# Varying a minibinder against the UPF0125 protein HOH24_07850

A loop glycine gives this site its character: with no side chain in the way, its backbone lies open to hydrogen bonds from a binder. It belongs to our target, the UPF0125 protein HOH24_07850 from Gammaproteobacteria.

Target sequence: MSEPTITVEVAYALPNCQHVEVLQLARGVTAREALALSGLPAGFPEIDVQGCPLGVFGRRVNDDCVLQSGDRLEIYRPLTNNPRETRRRLAAEGKMKSSIAKAAEKRR

Starting 64-residue minibinder: GLEIKELIIEIEAESEEELELEIEMRFNFYLIDLSNSRIVSIEIEYFEKDGKKSANLTFYYIPQ

The two are predicted to dock like this:
């Protein structure tokens, strides 16, 4: 007998906090539907419920991706800051290394 | 006992500018998500695949 519902997490991270909600949803629910059924849009009005980028365990997913029990839906923020500045600052603090495969753009 | 784990995220985009935004979205998400762990290093390796701009974003961390 199959379970009538699945358990998914929905996670949204801000620079100083993370909010995670655990949902029991119908089997067959999609990523976009799960976001809309969560409480996160009401708590975070900057979330574009219809268009924000979504992922599952770091992999970008389409709106119509059917979720499985145990999945964590991840809501990404569209950022307007220069992404290189953030990474350079963290590298200077000893928290990251960047390596660039230079094969494509400089060899010509 | 030091037990280093890896989280590897393959990211792609249509342009370099979009790729940087896609990387930063996951970078910022997982910095917070892994805040209970000790992050040892974070690596980004850029490449092209099937005509798209791509990167592997890897977090090396020790769980709490």
């Amino acid at each position: 007998m199959s379970e009538p519902t699945i358990t998914v997490e929905v996670a949204y991270a801000l620079p100083n906090c993370q909010h995670v909600e655990v949902l029991q949803l119908a089997r067959g629910v999609t990523a976009r539907e799960a976001l809309a059924l969560s409480g996160l849009p009401a708590g975070f009005p900057e979330i574009d419920v219809q268009g924000c980028p979504l992922g599952v365990f770091g992999r970008r997913v389409n709106d119509d991706c059917v979720l499985q029990s145990g999945d964590r839906l991840e809501i990404y923020r569209p950022l307007t800051n220069n992404p290189r500045e953030t990474r350079r600052r963290l590298a200077a603090e000893g928290k990251m290394k960047s390596s660039i495969a230079k094969a494509a753009e400089k060899r010509r | 006992g030091l037990e280093i784990k890896e989280l590897i995220i393959e990211i792609e985009a249509e342009s370099e500018e979009e790729l940087e935004l896609e990387i930063e979205m996951r970078f910022n998400f997982y910095l917070i998500d892994l805040s209970n762990s000790r992050i040892v290093s974070i690596e980004i390796e850029y490449f092209e695949k099937d005509g798209k701009k791509s990167a592997n974003l890897t977090f090396y961390y020790i769980p709490q």

The binder lays its helix across that glycine, G58, and neighbouring target strands, while its second strand pairs with target K97 and S99. All structures and effects on binding here are computed from a model's assessment of the interface, not measured. Each candidate is compared with the template, the best design so far.

## E24R

Binder E24, on the helix, rests against target L79 and P83. Arginine here is predicted to weaken binding severely. The candidate cannot be placed reliably, perhaps because it brings positive charge toward target R84 and R87.

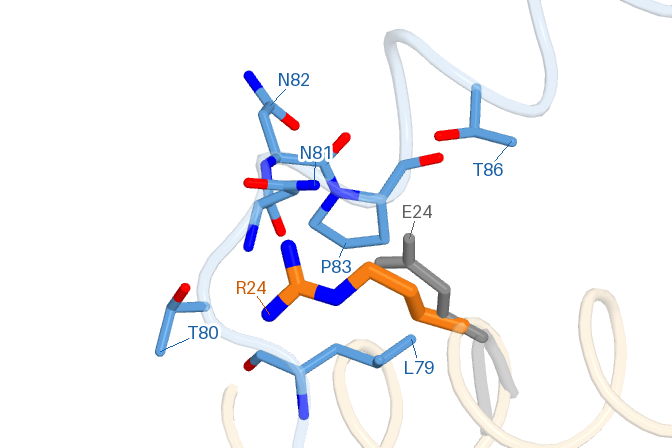
E24R laid onto the template's pose near target L79, P83 and T86, with the old side chain gray, the new one orange and target residues blue. The close-ups each come from a single predicted structure, whose polar contacts are dashed; a bond that most other predictions lack is treated as absent in the text.

## I23M

Helix residue I23 only grazes target R87. Methionine is predicted to be neutral, and the template stays. It grazes the same arginine, suggesting that either hydrophobic shape fits this peripheral position.

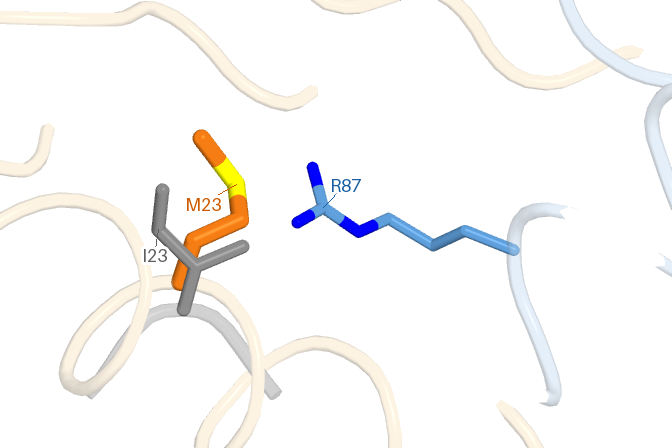
I23M beside target R87.

## I32L

Near the end of the binder helix, I32 lies against target A13, P15, C17 and Q18. The leucine candidate performs about equally in silico and is not kept. It touches target A13, L14 and P15, apparently exchanging one patch of packing for a comparable one.

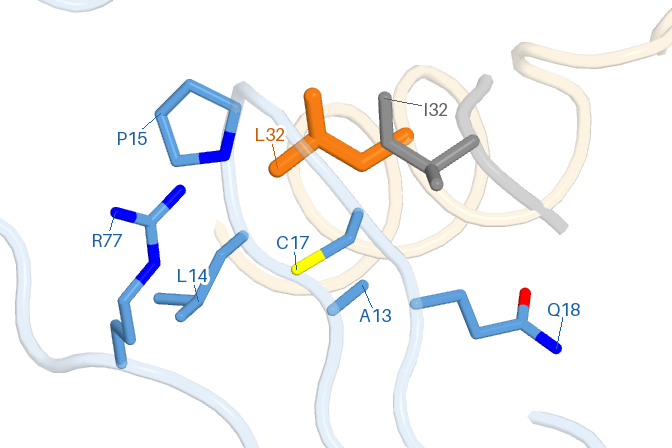
I32L among target A13, L14, P15, C17 and Q18.

## E24Q

Glutamine preserves the size of binder E24, which contacts target L79 and P83, but removes its charge. The result is a poorer predicted binder. With no dependable pose to inspect, we can only suppose that the amide gives up attraction to nearby arginines without adding any packing.

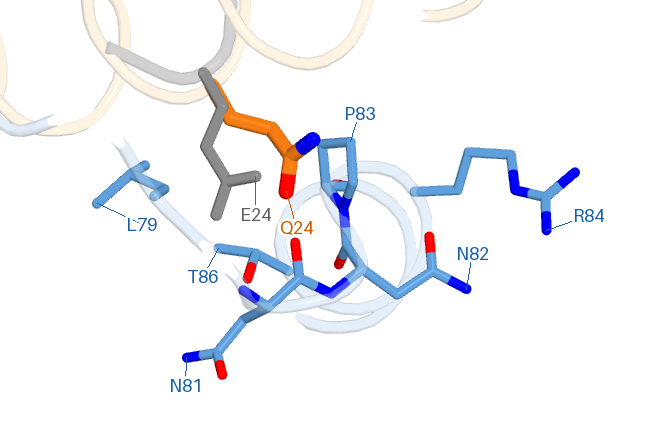
E24Q laid onto the template's pose near target L79, P83 and R84.

## F29L

The ring of binder F29 reaches from the helix to target A11, A13, R72, E74 and Y76. Leucine is predicted to be strongly deleterious. No trustworthy complex emerges; a smaller, branched side chain probably cannot cover the surface that the flat ring spans.

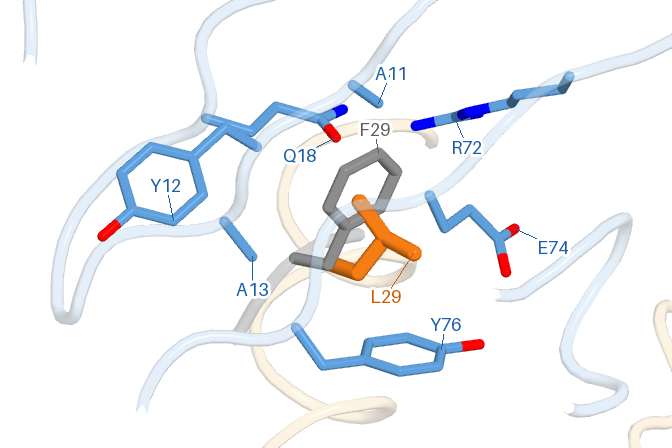
F29L with target A11, A13, R72, E74 and Y76.

## E24W

A large indole replaces the carboxylate of binder E24, next to target L79 and P83. Predicted binding is essentially unchanged, so glutamate stays. In a shifted pose, tryptophan keeps both contacts and adds target T86, while binder F27 loses target T86 and R87. Added packing may compensate for the lost charge and contacts.

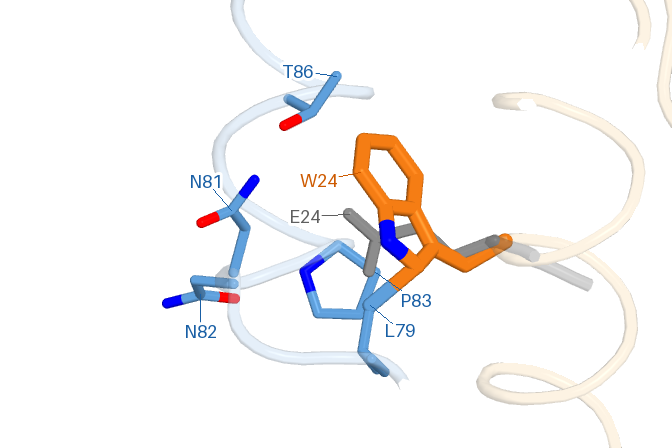
W24 of the E24W candidate near target L79, P83 and T86.

## D33M

At the helix end, binder D33 hydrogen-bonds to target Q18 and forms a salt bridge with target R72. Methionine outperforms it by a wide margin in silico, and this candidate becomes the template. M33 leans on target Q18, which now hydrogen-bonds to the backbone of binder I32. A flexible nonpolar side chain may suit this spot because it is cheaper to bury than a carboxylate.

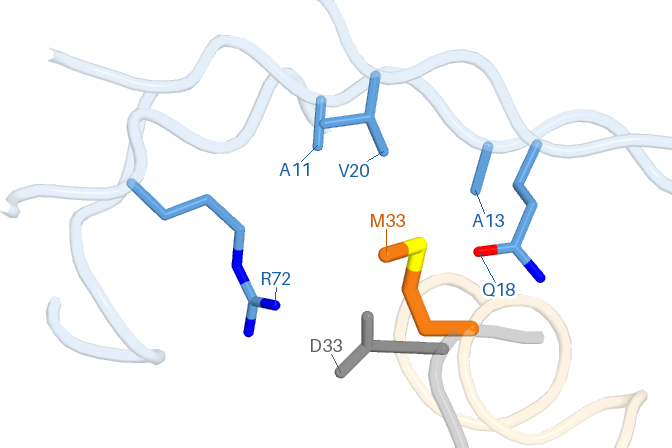
D33M with target A11, A13, Q18, V20 and R72.

## F27K

Binder F27, midway along the helix, nestles against target T86, R87, L90 and M96. Lysine is expected to hurt binding. It finds no stable partner, the pose shifts, and binder E20 loses its salt bridges to target R84 and R87. A cation probably fits badly on a greasy patch bordered by arginine.

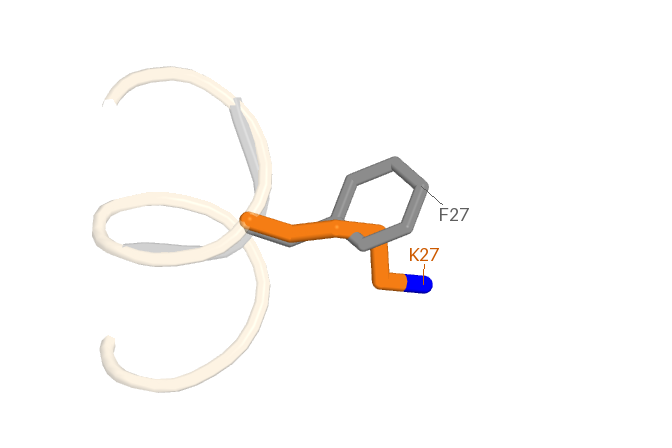
F27K with the old binder laid onto the new pose and no target residue close enough to draw.

## Y30Q

Helix residue Y30 sits on target G58 and hydrogen-bonds to both its backbone and target E74. Glutamine makes a far poorer predicted binder. It merely brushes E74, so polarity alone seems insufficient without the ring's reach and flat face.

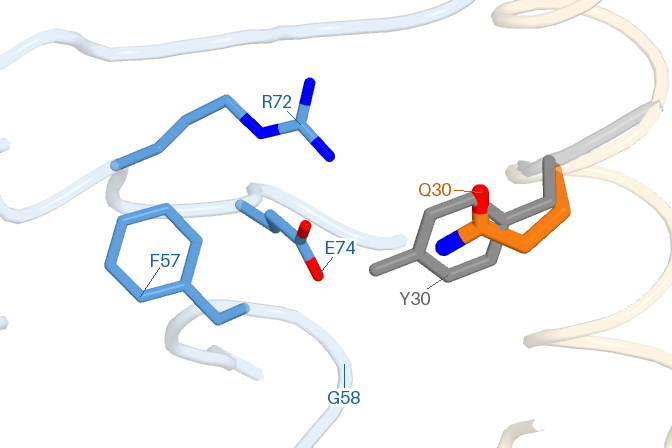
Y30Q near target F57, G58, R72 and E74.

## Y30E

Glutamate now replaces the same tyrosine, the binder's link between target G58 and E74. This candidate underperforms badly in silico. E30 forms a salt bridge with target R72 but lies close to the negative E74; that repulsion and the lost glycine contacts likely outweigh the gain.

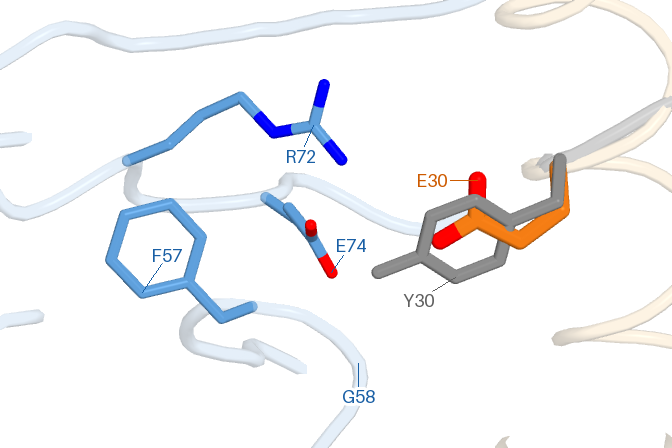
Y30E near target G58, R72 and E74.

## E20L/F27I

On the binder helix, E20 pairs with target R84 and R87, while F27 contacts target T86, R87, L90 and M96. Making both aliphatic is predicted to weaken binding greatly. There is no reliable pose, and neither mutation can be blamed alone: lost salt bridges and an awkward β-branched residue in the helix are both plausible causes.

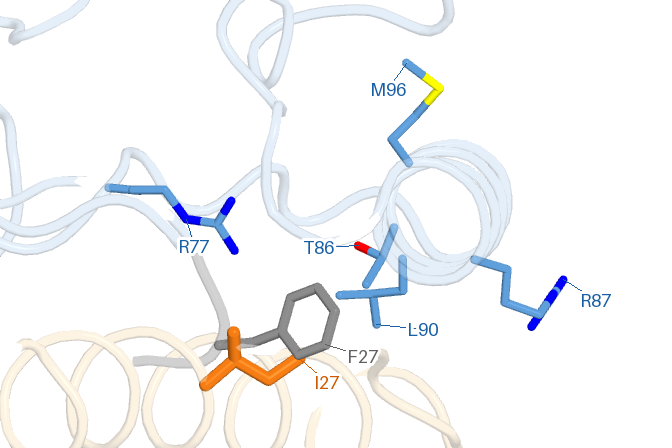
F27I with target T86, R87, L90 and M96.

## F27L

Here leucine alone replaces binder F27 against target T86, R87, L90 and M96. The mutation is predicted to be beneficial and joins the template. L27 retains target R87 and M96, while binder I23 and the E20 backbone gain contacts with R87. The smaller, helix-friendly hydrophobe may let its neighbours settle closer.

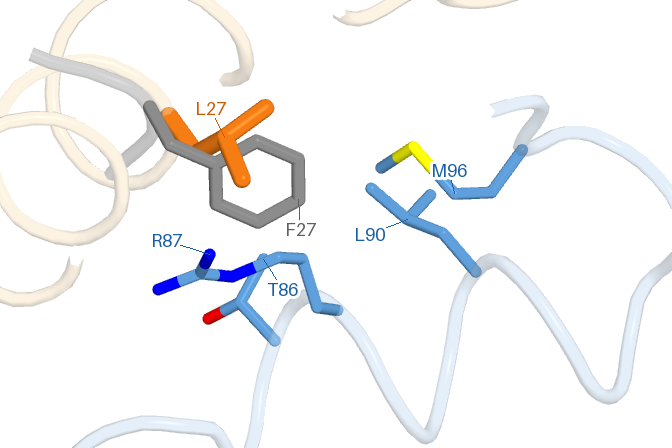
F27L beside target T86, R87, L90 and M96.

## F29L with M33 and L27

In the updated template, binder F29 covers target A11, A13, E74 and Y76. Leucine is again expected to hurt severely. The complex cannot be modelled with confidence, which suggests that the ring matters in both backgrounds.

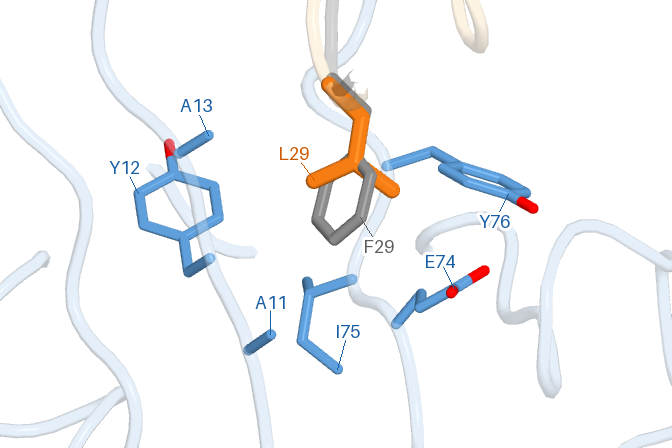
F29L among target A11, A13, E74 and Y76.

## I9R/E20V

I9, on the binder's first strand, touches target G58, and binder E20 makes salt bridges to target R84 and R87. Together the mutations are predicted to be neutral, and neither is carried forward. R9 lies against target F57 and G58 and hydrogen-bonds to the F57 backbone, though near the like-charged target R72. V20 keeps only packing against target R84. Gains at one position may offset losses at the other.

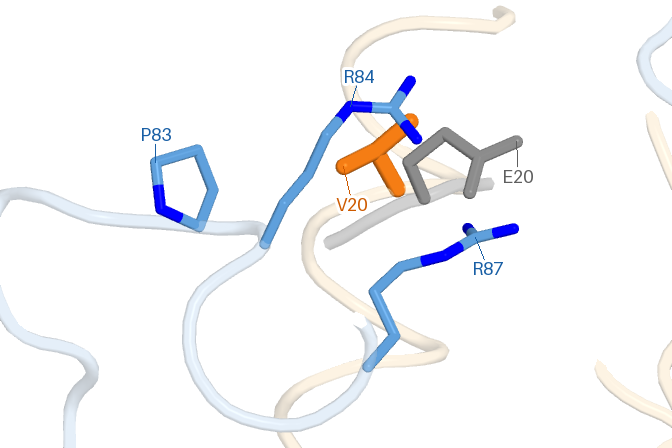
E20V near target P83, R84 and R87.

## Y30Q with M33 and L27

Binder Y30 still connects the target's G58 backbone with E74. Glutamine is predicted to be highly deleterious here too. It only skims target G58, R72 and E74, and extra packing by binder M25 and L27 apparently cannot replace the tyrosine's contacts.

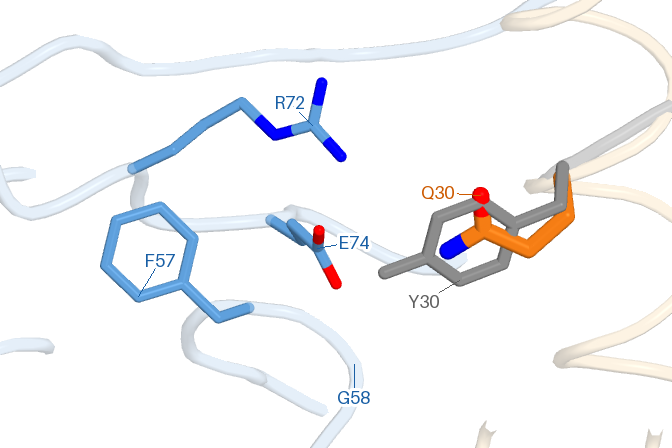
Y30Q beside target G58, R72 and E74.

## E20R

This mutation reverses the charge of binder E20, the partner of target R84 and R87. The candidate underperforms the template in silico. Both salt bridges disappear and R20 sits near target R87, making repulsion a likely cause.

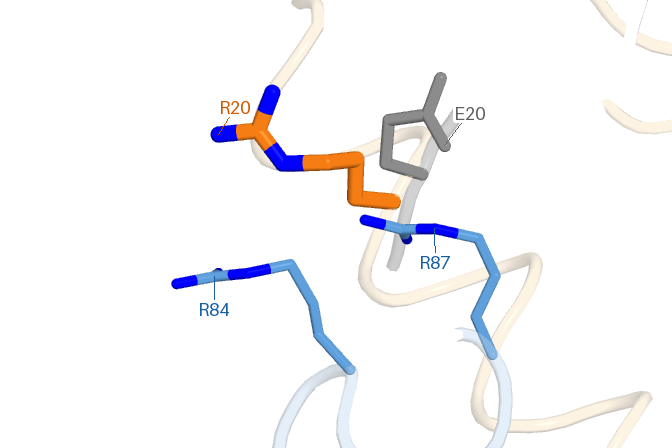
E20R with target R84 and R87.

## L21E/I32G

Toward opposite ends of the binder helix, L21 touches target L79 and P83, and I32 contacts target A13, L14, P15 and Q18. The double mutant is a better predicted binder and becomes the template. E21 keeps target L79, G32 makes only glancing contact, and binder M33 gains target A11 and A13. Binder N28 also adds a backbone hydrogen bond to target R77. Glycine may make room for methionine, and glutamate may suit the basic surroundings, but their contributions cannot be separated.

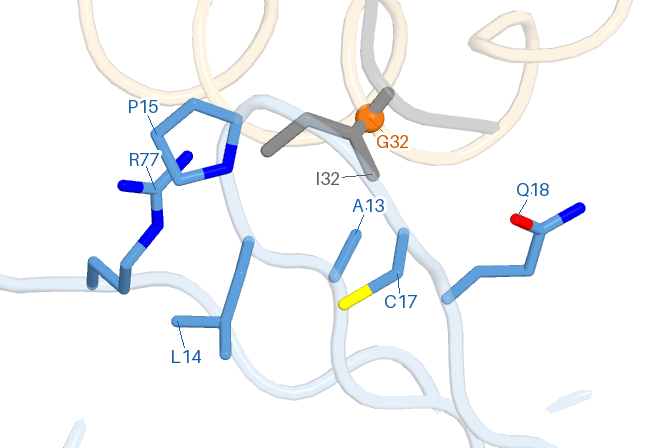
I32G near target A13, L14, P15 and Q18.

## E20D/E22S

Two helix glutamates change: E20, paired with target R84 and R87, and E22, paired with target R60. The combination is predicted to weaken binding and is set aside. D20 preserves both salt bridges, whereas S22 has no lasting contact. Losing the R60 pairing is the simplest explanation, although the shorter aspartate could contribute.

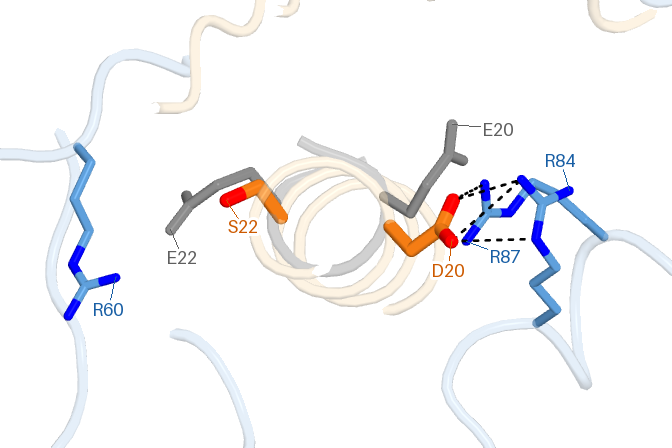
E20D/E22S with target R60, R84 and R87.

## L21E/F27L/I32G/D33M

The best design overall carries these four mutations. It is a far better predicted binder than the start, with a confidently modelled interface.

Final sequence: GLEIKELIIEIEAESEEELEEEIEMRLNFYLGMLSNSRIVSIEIEYFEKDGKKSANLTFYYIPQ

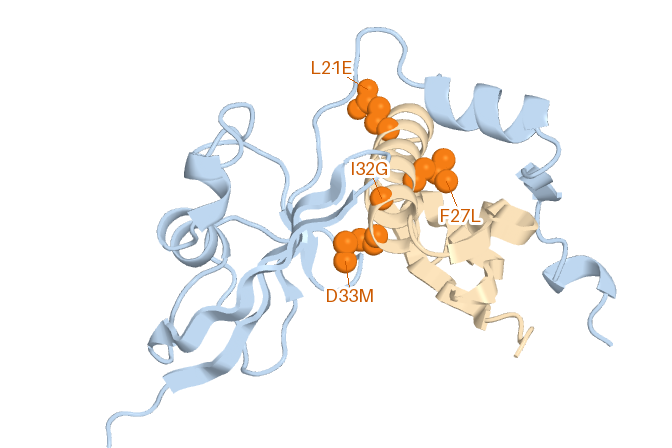
The final complex, with the target pale blue, the binder pale orange and the side chains that differ from the start as orange spheres.

## What this target wants

The predictions favor a helix anchored by two aromatics: phenylalanine at binder position 29, over target A11, A13 and Y76, and tyrosine at 30, linking target G58 and E74. They prefer leucine at 27 against target R87 and M96, and methionine over aspartate at 33 beside target Q18. Binder position 32 needs no bulk, at least alongside E21 and M33.

Around this core, the models favor glutamates at binder positions 20, 22 and 24, facing target R60, R84 and R87, although tryptophan at 24 and valine at 20 (with I9R) are tolerated. Binder residues 42 to 46 pair through their backbone with target K95 to A101, a feature these mutations leave untested. The predictions argue against positive charge at binder positions 20, 24 or 27, glutamine at 24, and giving up the ring at 29 or 30.